The target is a DUF465 domain-containing protein from Bradyrhizobium.

Target sequence: MTPKFEAEVAQLAREIKARRRYIDDQGALIDVLERDGHDVLEQRNALAKERSDLAVRIARHFRLLEQIASDDLPVRG

Starting nanobody, numbered sequentially along the chain: EVQLVESGGGVVQPGGSLRLSCAASGSISGDNFMAWYRQAPGKQRELVALIYDEGFAASADSVKGRFTISRVNAKDTVYLQMNSLRPEDTALYYCYMFTIRGGQNHRYWGQGTLVTVSS

Predicted complex (target, then binder):
């Protein structure tokens, strides 16, 4: 794994974690607002887009990790 | 330092199920994800599934719907539930962890657990 490639893997891992935390926090807030009688349609649509964007980043992370499989594994011996 | 120990491999008939476990020990801090890779004889090692420390997961298309990765952070353990096993799933399965700690990245591999799907 090259230093640039490893840095991209690490950066994506951090971004995915942060975006997941944001999505969870926003979902909980939206649930509270809805229980209190507010119209949350716009907020739910925005959150759905955030979930979709997160899925794209996870797919990219998966593809990067596929590229390192053979070079990163321990040598027997 | 982190050590990974896989278990749960064995011999099973086509259509059967197995559950692999990977226990992580040592000091695990910072952002991380864990994964299962596999290597069949004569083939390149391939990523099977990955899971983040907060539990979000993804899997390869070849195993989607059949394999499920899960994680119990309190036990630092990741699992691979393998259902509807096929002969082509025969491989040595490796646990993997990637961590970021103090601005440094660390990569850890287990020694592997063998899964054989044979009638």
């Amino acid at each position: 794994m090259t230093p640039k490639f490893e840095a991209e893997v690490a950066q994506l891992a951090r971004e995915i974690k942060a975006r997941r935390r944001y999505i969870d926090d926003q979902g909980a807030l939206i649930d509270v607002l809805e229980r209190d009688g507010h119209d949350v349609l716009e907020q739910r649509n925005a959150l759905a887009k955030e979930r979709s964007d997160l899925a794209v980043r996870i797919a990219r992370h998966f593809r990067l990790l596929e590229q390192i499989a053979s070079d990163d594994l321990p040598v027997r011996g | 330092e982190v050590q990974l120990v896989e278990s749960g491999g064995g011999v099973v008939q086509p259509g059967g199920s197995l559950r692999l476990s990977c226990a992580a020990s040592g000091s695990i801090s910072g952002d991380n994800f864990m994964a299962w890779y596999r290597q069949a004889p004569g083939k390149q090692r391939e990523l099977v599934a990955l899971i983040y420390d907060e539990g979000f997961a993804a899997s390869a298309d070849s195993v989607k719907g059949r394999f499920t990765i899960s994680r119990v952070n309190a036990k630092d353990t990741v699992y691979l539930q393998m259902n509807s096993l096929r002969p082509e799933d025969t491989a040595l399965y490796y646990c993997y962890m990637f961590t970021i700690r103090g601005g440094q990245n660390h990569r850890y591999w287990g020694q592997g657990t063998l899964v054989t799907v044979s009638s």

Every structure and outcome here comes from computational prediction, and nothing has been measured.

## Trial 1: Phe98→His

Problem: Phe98, in the binder's CDR3, rests against target Glu6, Val9 and Ala10. If a variant differs from the starting design only by Phe98→His, how does its predicted affinity compare?

Solution: It is roughly unchanged, so the starting design remains the running best. The smaller, more polar histidine only grazes target Val9 and Ile68, and binder Phe33 loses Val9. A new hydrogen bond from binder Trp109 to target Asp72 may offset the thinner packing.

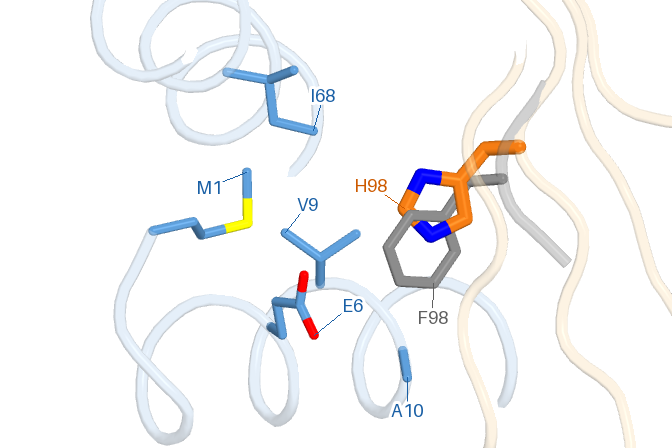
Phe98→His near target Glu6, Val9, Ala10 and Ile68, with the old side chain gray, the new one orange and target residues blue. The close-ups each come from a single predicted structure, whose polar contacts are dashed; a bond that most other predictions lack is treated as absent in the text.

## Trial 2: Asp31→Glu

Problem: Binder Asp31, in CDR1, forms a salt bridge with target Lys17. What does Asp31→Glu mean for binding?

Solution: Predicted binding is unaltered, and Asp31 stays. The longer glutamate gives up Lys17 and lies against target Arg14, which suggests that this particular salt bridge is replaceable.

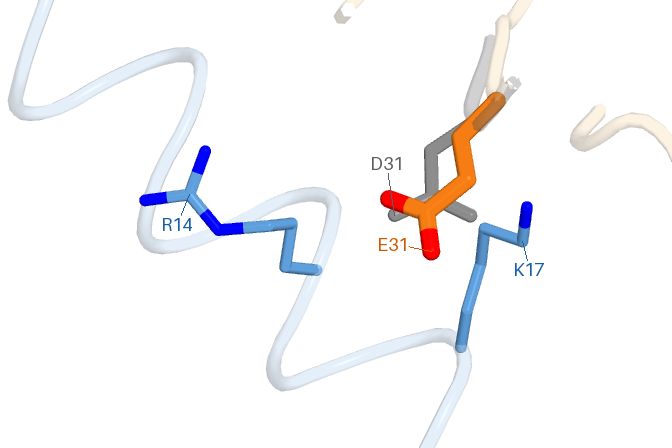
Asp31→Glu with target Arg14 and Lys17.

## Trial 3: Tyr52→Leu/Gly55→Ala/Arg107→Tyr

Problem: In the binder's CDR2, Tyr52 contacts target Ile16, Ile58 and His61, hydrogen-bonding to the last, while Gly55 has no steady partner. In CDR3, Arg107 touches target Met1 and forms salt bridges with Glu6 and Asp72. Does Tyr52→Leu/Gly55→Ala/Arg107→Tyr bring stronger binding?

Solution: No, predicted binding weakens, and the mutations are dropped. The variant cannot be placed reliably on the target. Leucine lacks tyrosine's ring and hydroxyl, alanine restricts the backbone, and tyrosine lacks arginine's charge, but the three effects cannot be separated.

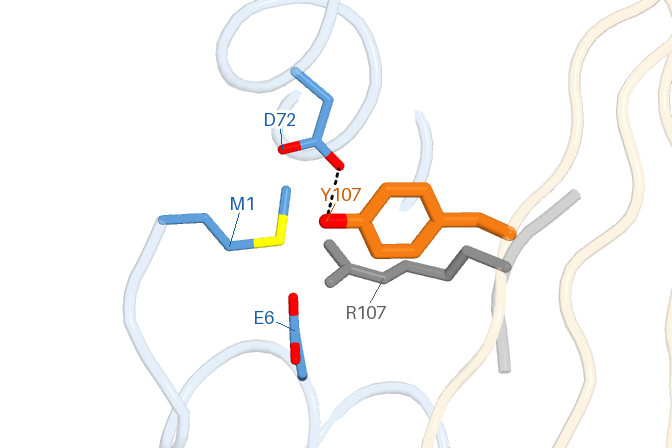
Arg107→Tyr with target Met1, Glu6 and Asp72.

## Trial 4: Ile100→Leu

Problem: Binder Ile100, in CDR3, sits against target Ala10. Would Ile100→Leu hurt the binder's grip?

Solution: No, binding is expected to hold steady, and Ile100 is retained. Leucine keeps Ala10 and also reaches target Arg14. The two side chains match in size and are both nonpolar, so they probably cover this patch of helix about equally well.

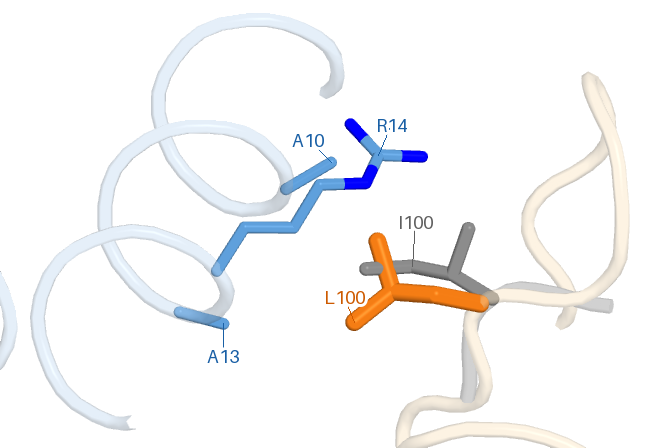
Ile100→Leu with target Ala10, Ala13 and Arg14.

## Trial 5: Asp31→Pro/Asp53→His/Asn105→Gln

Problem: Binder Asp31 and Asp53, the latter in CDR2, both form salt bridges with target Lys17. Binder Asn105, in CDR3, touches target Glu6. Does Asp31→Pro/Asp53→His/Asn105→Gln make the binder stick better?

Solution: No, it makes predicted binding worse and is set aside. No dependable bound arrangement emerges. Removing both acidic partners of Lys17 is a plausible cause, as is proline's constraint on CDR1, though no mutation here is tested alone.

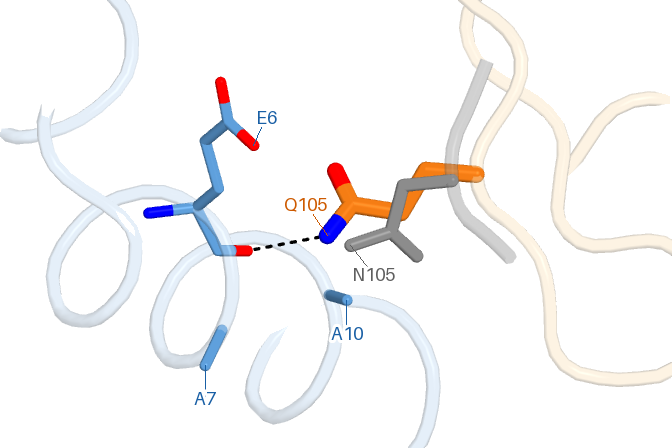
Asn105→Gln with target Glu6, Ala7 and Ala10.

## Trial 6: Phe98→Trp

Problem: Binder Phe98 lies against target Glu6, Val9 and Ala10. Imagine a version that differs from the running best only by Phe98→Trp. How would its affinity compare?

Solution: Predicted affinity is higher, and this variant becomes the running best. Tryptophan keeps Glu6 and Val9, gives up Ala10, and adds target Met1 and Ile68. Its larger ring system spans two helical stretches of the target, probably burying nonpolar surface that phenylalanine and histidine cover less fully.

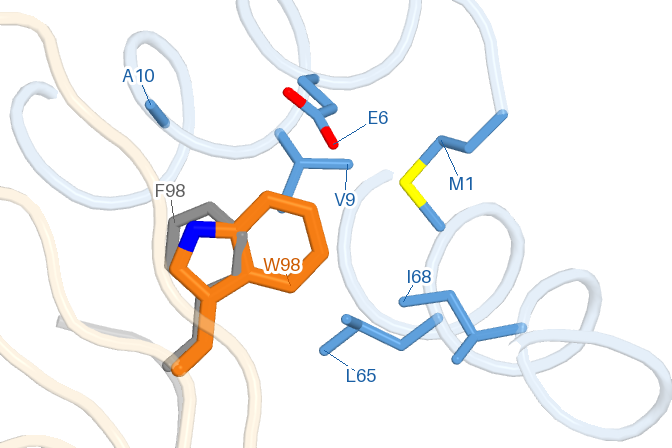
Phe98→Trp with target Met1, Glu6, Val9, Ala10, Leu65 and Ile68.

## Trial 7: Asp31→Gln/Tyr96→Phe/Arg107→Gln

Problem: Binder Asp31 pairs with target Lys17, and Tyr96, in CDR3, leans on target Ile68. Binder Arg107 touches target Met1 and pairs with Glu6 and Asp72. What is the consequence of Asp31→Gln/Tyr96→Phe/Arg107→Gln?

Solution: Predicted binding is enhanced, and all three mutations are carried forward. Gln31 hydrogen-bonds to the backbone of target Ala13 and lies against Ala13 and Lys17. Phe96 only brushes Ile68, and Gln107 keeps just Met1. Elsewhere, binder Leu50 gains contact with target Leu65, while binder Glu54 eases away from Lys17.

The backbone hydrogen bond may help, but no single mutation can take the credit. The lost salt bridges appear dispensable, perhaps because water competes well for exposed charges.

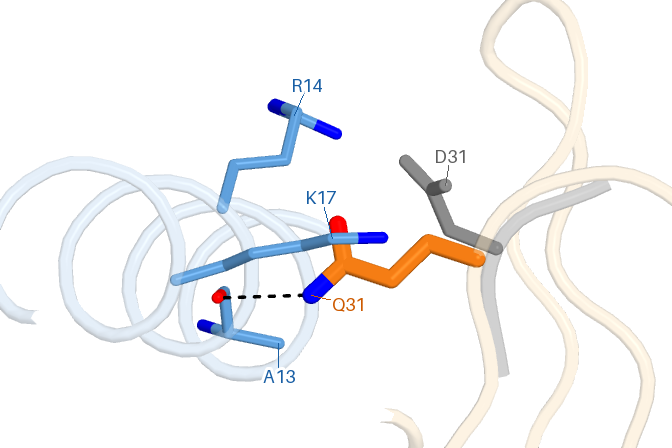
Asp31→Gln with target Ala13, Arg14 and Lys17.

## Trial 8: Glu54→Asp

Problem: Binder Glu54, in CDR2, makes only glancing contact with target Lys17 and Arg20. Does Glu54→Asp give stronger binding than the running best?

Solution: No, predicted binding matches it, and Glu54 stays. The shorter aspartate does form a salt bridge with Arg20. The cost of stripping water from the two charges may cancel what their pairing gains.

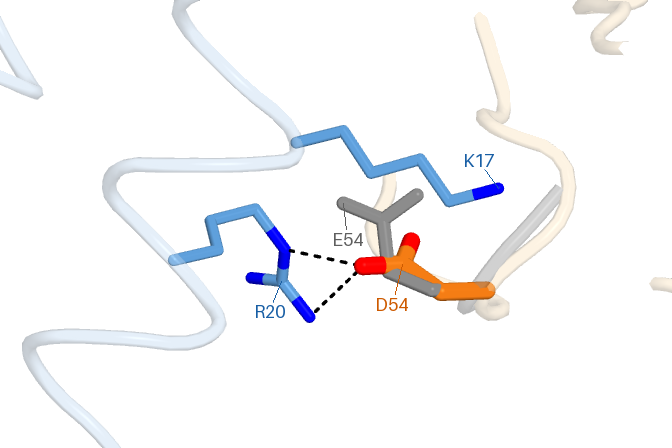
Glu54→Asp with target Lys17 and Arg20.

## Trial 9: Phe33→Tyr/Tyr52→Trp/Asn105→His

Problem: Binder Phe33, in CDR1, nestles among target Val9, Ala13, His61 and Leu65. Binder Tyr52 contacts target Ile16 and hydrogen-bonds to His61, while binder Asn105 skims target Glu6 and Ala10. Would Phe33→Tyr/Tyr52→Trp/Asn105→His hurt the grip?

Solution: Yes, predicted binding is far weaker, and the running best stands. The model finds no convincing placement. Positions 33 and 52 both meet His61, so enlarging them together may crowd the site, and tyrosine brings a hydroxyl into largely nonpolar surroundings. The individual contributions remain unknown.

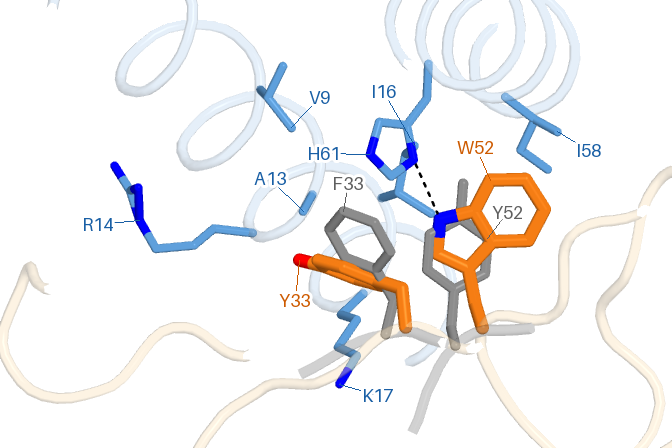
Tyr52→Trp and Phe33→Tyr with target Val9, Ala13, Ile16, Lys17, Ile58 and His61.

## Trial 10: Leu50→Phe

Problem: Binder Leu50, in CDR2, covers target Phe62 and Leu65. Does Leu50→Phe help the binder hold on?

Solution: No, predicted binding stays roughly where it was, and Leu50 is kept. Phenylalanine retains both partners and adds target His61. Binder Tyr37 gains target Ile68 and binder Tyr52 gains target Ala13 and Lys17, but binder Gln31 loses its hold on those last two, hydrogen bond included. The ring seems to trade one set of contacts for another.

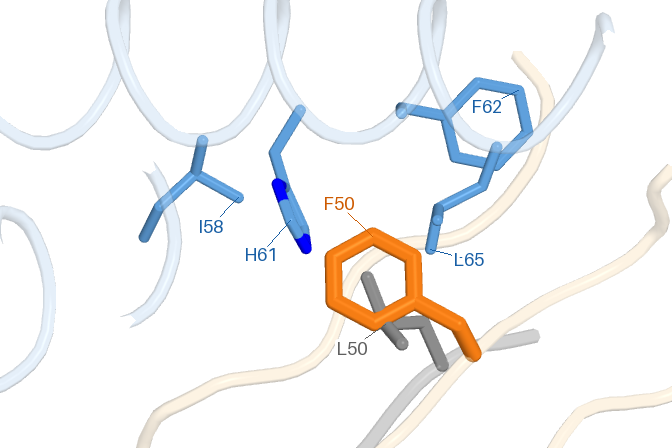
Leu50→Phe with target Ile58, His61, Phe62 and Leu65.

## Trial 11: Gln104→Arg

Problem: Binder Gln104, in CDR3, has no lasting contact with the target. With Gln104→Arg as the only difference, how does affinity compare with the running best?

Solution: The two are predicted to be comparable, so Gln104 remains. Arginine finds no steady partner either, and its charge is probably too far from the target to matter.

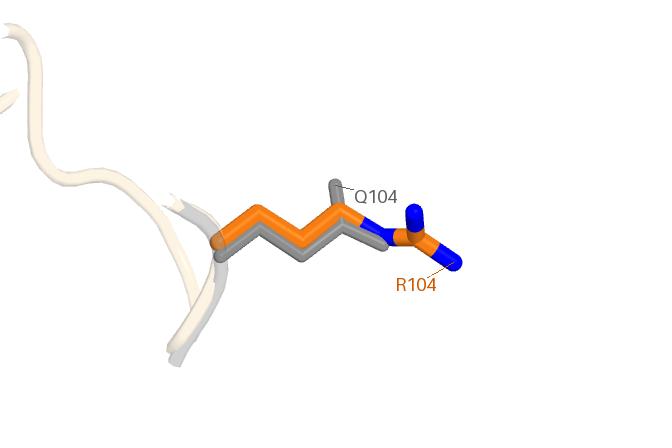
Gln104→Arg, with no target residue near enough to be drawn.

## Trial 12: Phe56→Leu

Problem: Binder Phe56, in CDR2, lies against target Arg20 and Ile58. How does Phe56→Leu affect binding?

Solution: Predicted binding is enhanced, and Leu56 joins the running best. Leucine touches the same two residues, so the contacts alone do not explain the gain. A smaller side chain may fit more easily between them.

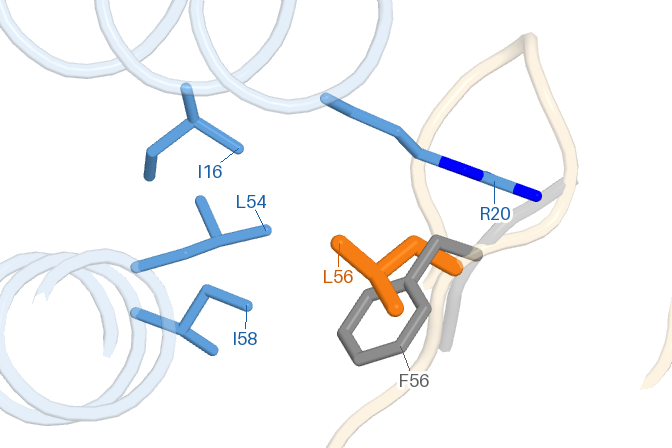
Phe56→Leu with target Ile16, Arg20, Leu54 and Ile58.

## Trial 13: Phe33→Val

Problem: The ring of binder Phe33 contacts target Val9, Ala13, His61 and Leu65. Does Phe33→Val bring stronger binding?

Solution: No, predicted binding weakens sharply, and Phe33 stays. Valine loses Val9 and Ala13 and scarcely reaches His61 and Leu65. Binder Leu50 also loses target Leu65, and binder Trp109 loses target Ile68. Valine is nonpolar but probably too short to fill the space between the helices, which would loosen the surrounding packing.

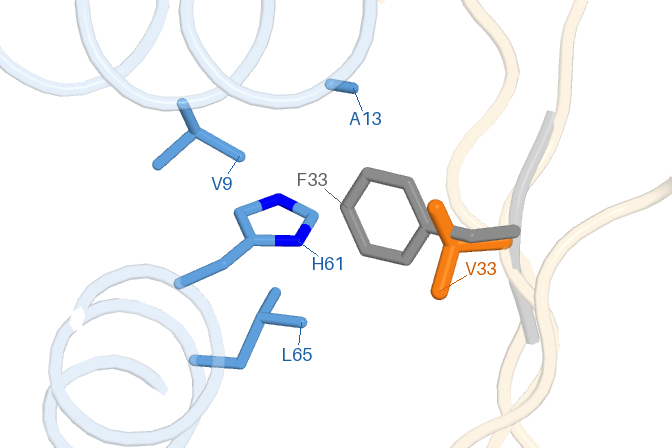
Phe33→Val with target Val9, Ala13, His61 and Leu65.

## Trial 14: Phe33→Asn

Problem: Binder Phe33 occupies the hollow lined by target Val9, Ala13, His61 and Leu65. Would Phe33→Asn weaken the grip?

Solution: Yes, the model predicts a large loss, and the mutation is discarded. The bound position becomes uncertain. Asparagine is both small and polar, so it would probably underfill the hollow while burying an amide with few hydrogen-bond partners.

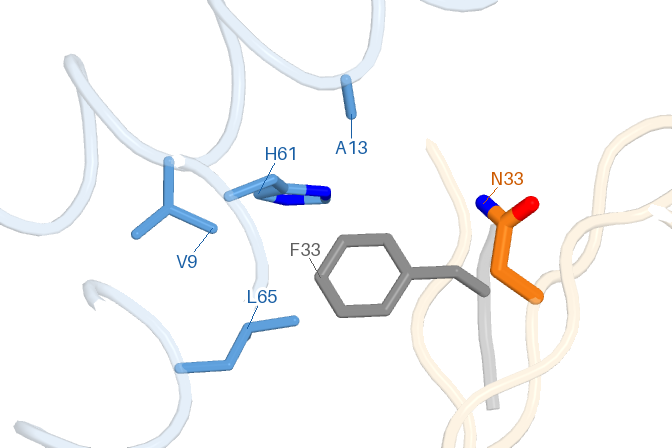
Phe33→Asn with target Val9, Ala13, His61 and Leu65.

## Trial 15: Leu56→Asp/Ala58→Lys/Ser59→Lys

Problem: In the binder's CDR2, Leu56 meets target Arg20 and Ile58, Ala58 rests on target Phe62, and Ser59 just brushes that ring. Does Leu56→Asp/Ala58→Lys/Ser59→Lys make the binder stick better?

Solution: Yes, it improves predicted binding, and all three mutations enter the running best. Asp56 forms a salt bridge with Arg20 while keeping target Ile58. Lys58 stretches along target Ile58, Ala59 and Phe62. Lys59 only grazes Phe62, and binder Ala60 loses contact with it.

Aspartate complements the arginine's charge, and lysine's long hydrocarbon stem can cover nonpolar surface while its tip stays in water. Either could contribute, but neither is isolated.

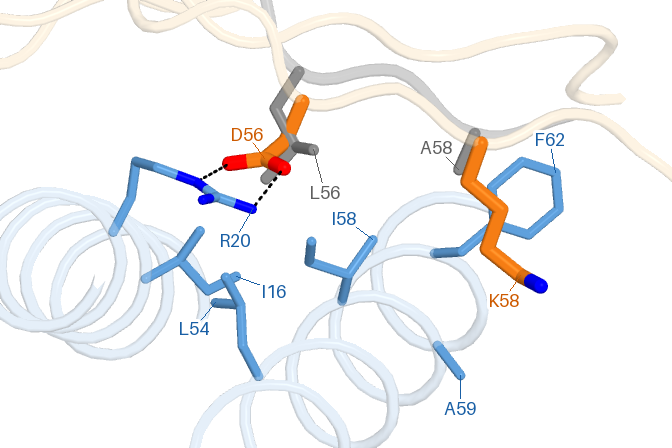
Leu56→Asp and Ala58→Lys with target Arg20, Ile58, Ala59 and Phe62.

## Trial 16: Phe33→Arg

Problem: Binder Phe33 still sits among target Val9, Ala13, His61 and Leu65. Suppose Phe33→Arg is the only change. How does affinity compare?

Solution: Predicted affinity is far lower, and Phe33 is retained. No trustworthy complex is obtained. Arginine has ample length, but it would put a charge into a mostly nonpolar pocket. Together with valine and asparagine, it suggests that this position needs both bulk and hydrophobic character.

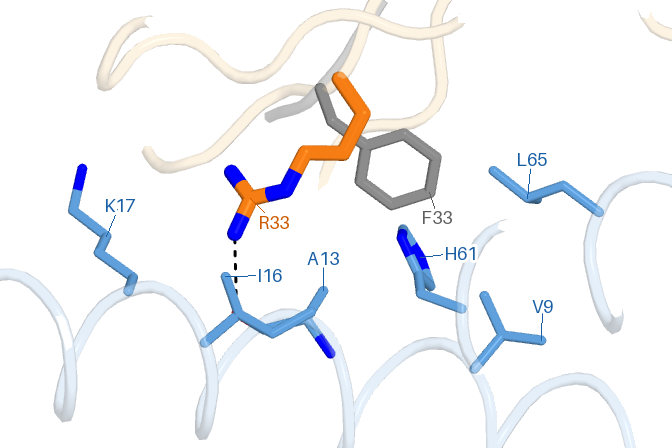
Phe33→Arg with target Val9, Ala13, Ile16, Lys17, His61 and Leu65.

## Trial 17: Lys59→Arg

Problem: Binder Lys59, in CDR2, lightly touches target Phe62. What does Lys59→Arg do to binding?

Solution: Predicted binding is unaltered, so Lys59 stays. Arginine keeps the positive charge and makes the same faint contact, as expected of a position on the fringe of the interface.

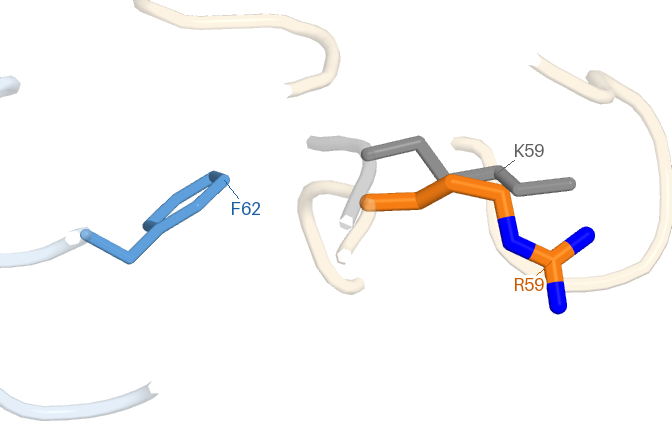
Lys59→Arg with target Phe62.

## The overall best design

The best design comes from trial 15. It has a confidently modelled interface and is predicted to bind far better than the start, from which it differs by Asp31→Gln/Phe56→Asp/Ala58→Lys/Ser59→Lys/Tyr96→Phe/Phe98→Trp/Arg107→Gln.

Final sequence: EVQLVESGGGVVQPGGSLRLSCAASGSISGQNFMAWYRQAPGKQRELVALIYDEGDAKKADSVKGRFTISRVNAKDTVYLQMNSLRPEDTALYYCFMWTIRGGQNHQYWGQGTLVTVSS

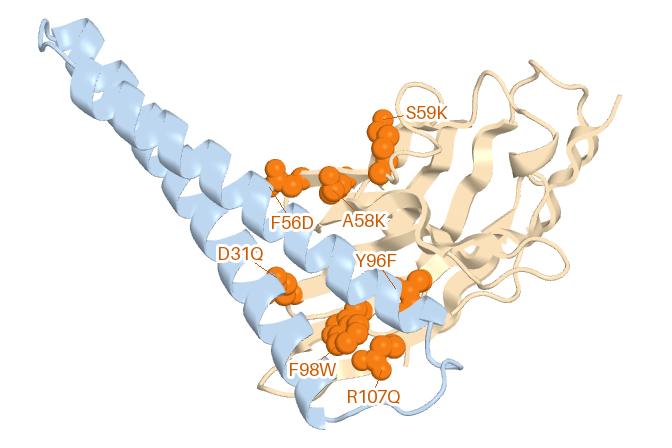
The whole final complex, with the target pale blue, the binder pale orange and side chains that differ from the start as orange spheres.

## What this target wants

The predictions favor close nonpolar packing across the target's helices. Binder Phe33 anchors it among target Val9, Ala13, His61 and Leu65, and tryptophan at binder position 98 extends it to target Met1 and Ile68. Binder Leu47 and Leu50 cover target Phe62 and Leu65, while binder Tyr52 and Tyr37 hydrogen-bond to target His61 and the Leu65 backbone, respectively. Both variants that replace Tyr52 fare worse, although each carries other mutations.

Around this core, the favored design sets binder Asp53 against target Lys17 and binder Asp56 against target Arg20. Binder Gln31 reaches the backbone of target Ala13, and binder Lys58 lies along target Ile58 and Phe62. The swaps tried at binder positions 54, 100 and 104 make little predicted difference.

The predictions argue against small, polar or charged side chains at binder position 33 and, less certainly, against enlarging positions 33 and 52 together or leaving target Lys17 without an acidic partner. An extra salt bridge does not by itself ensure better predicted binding.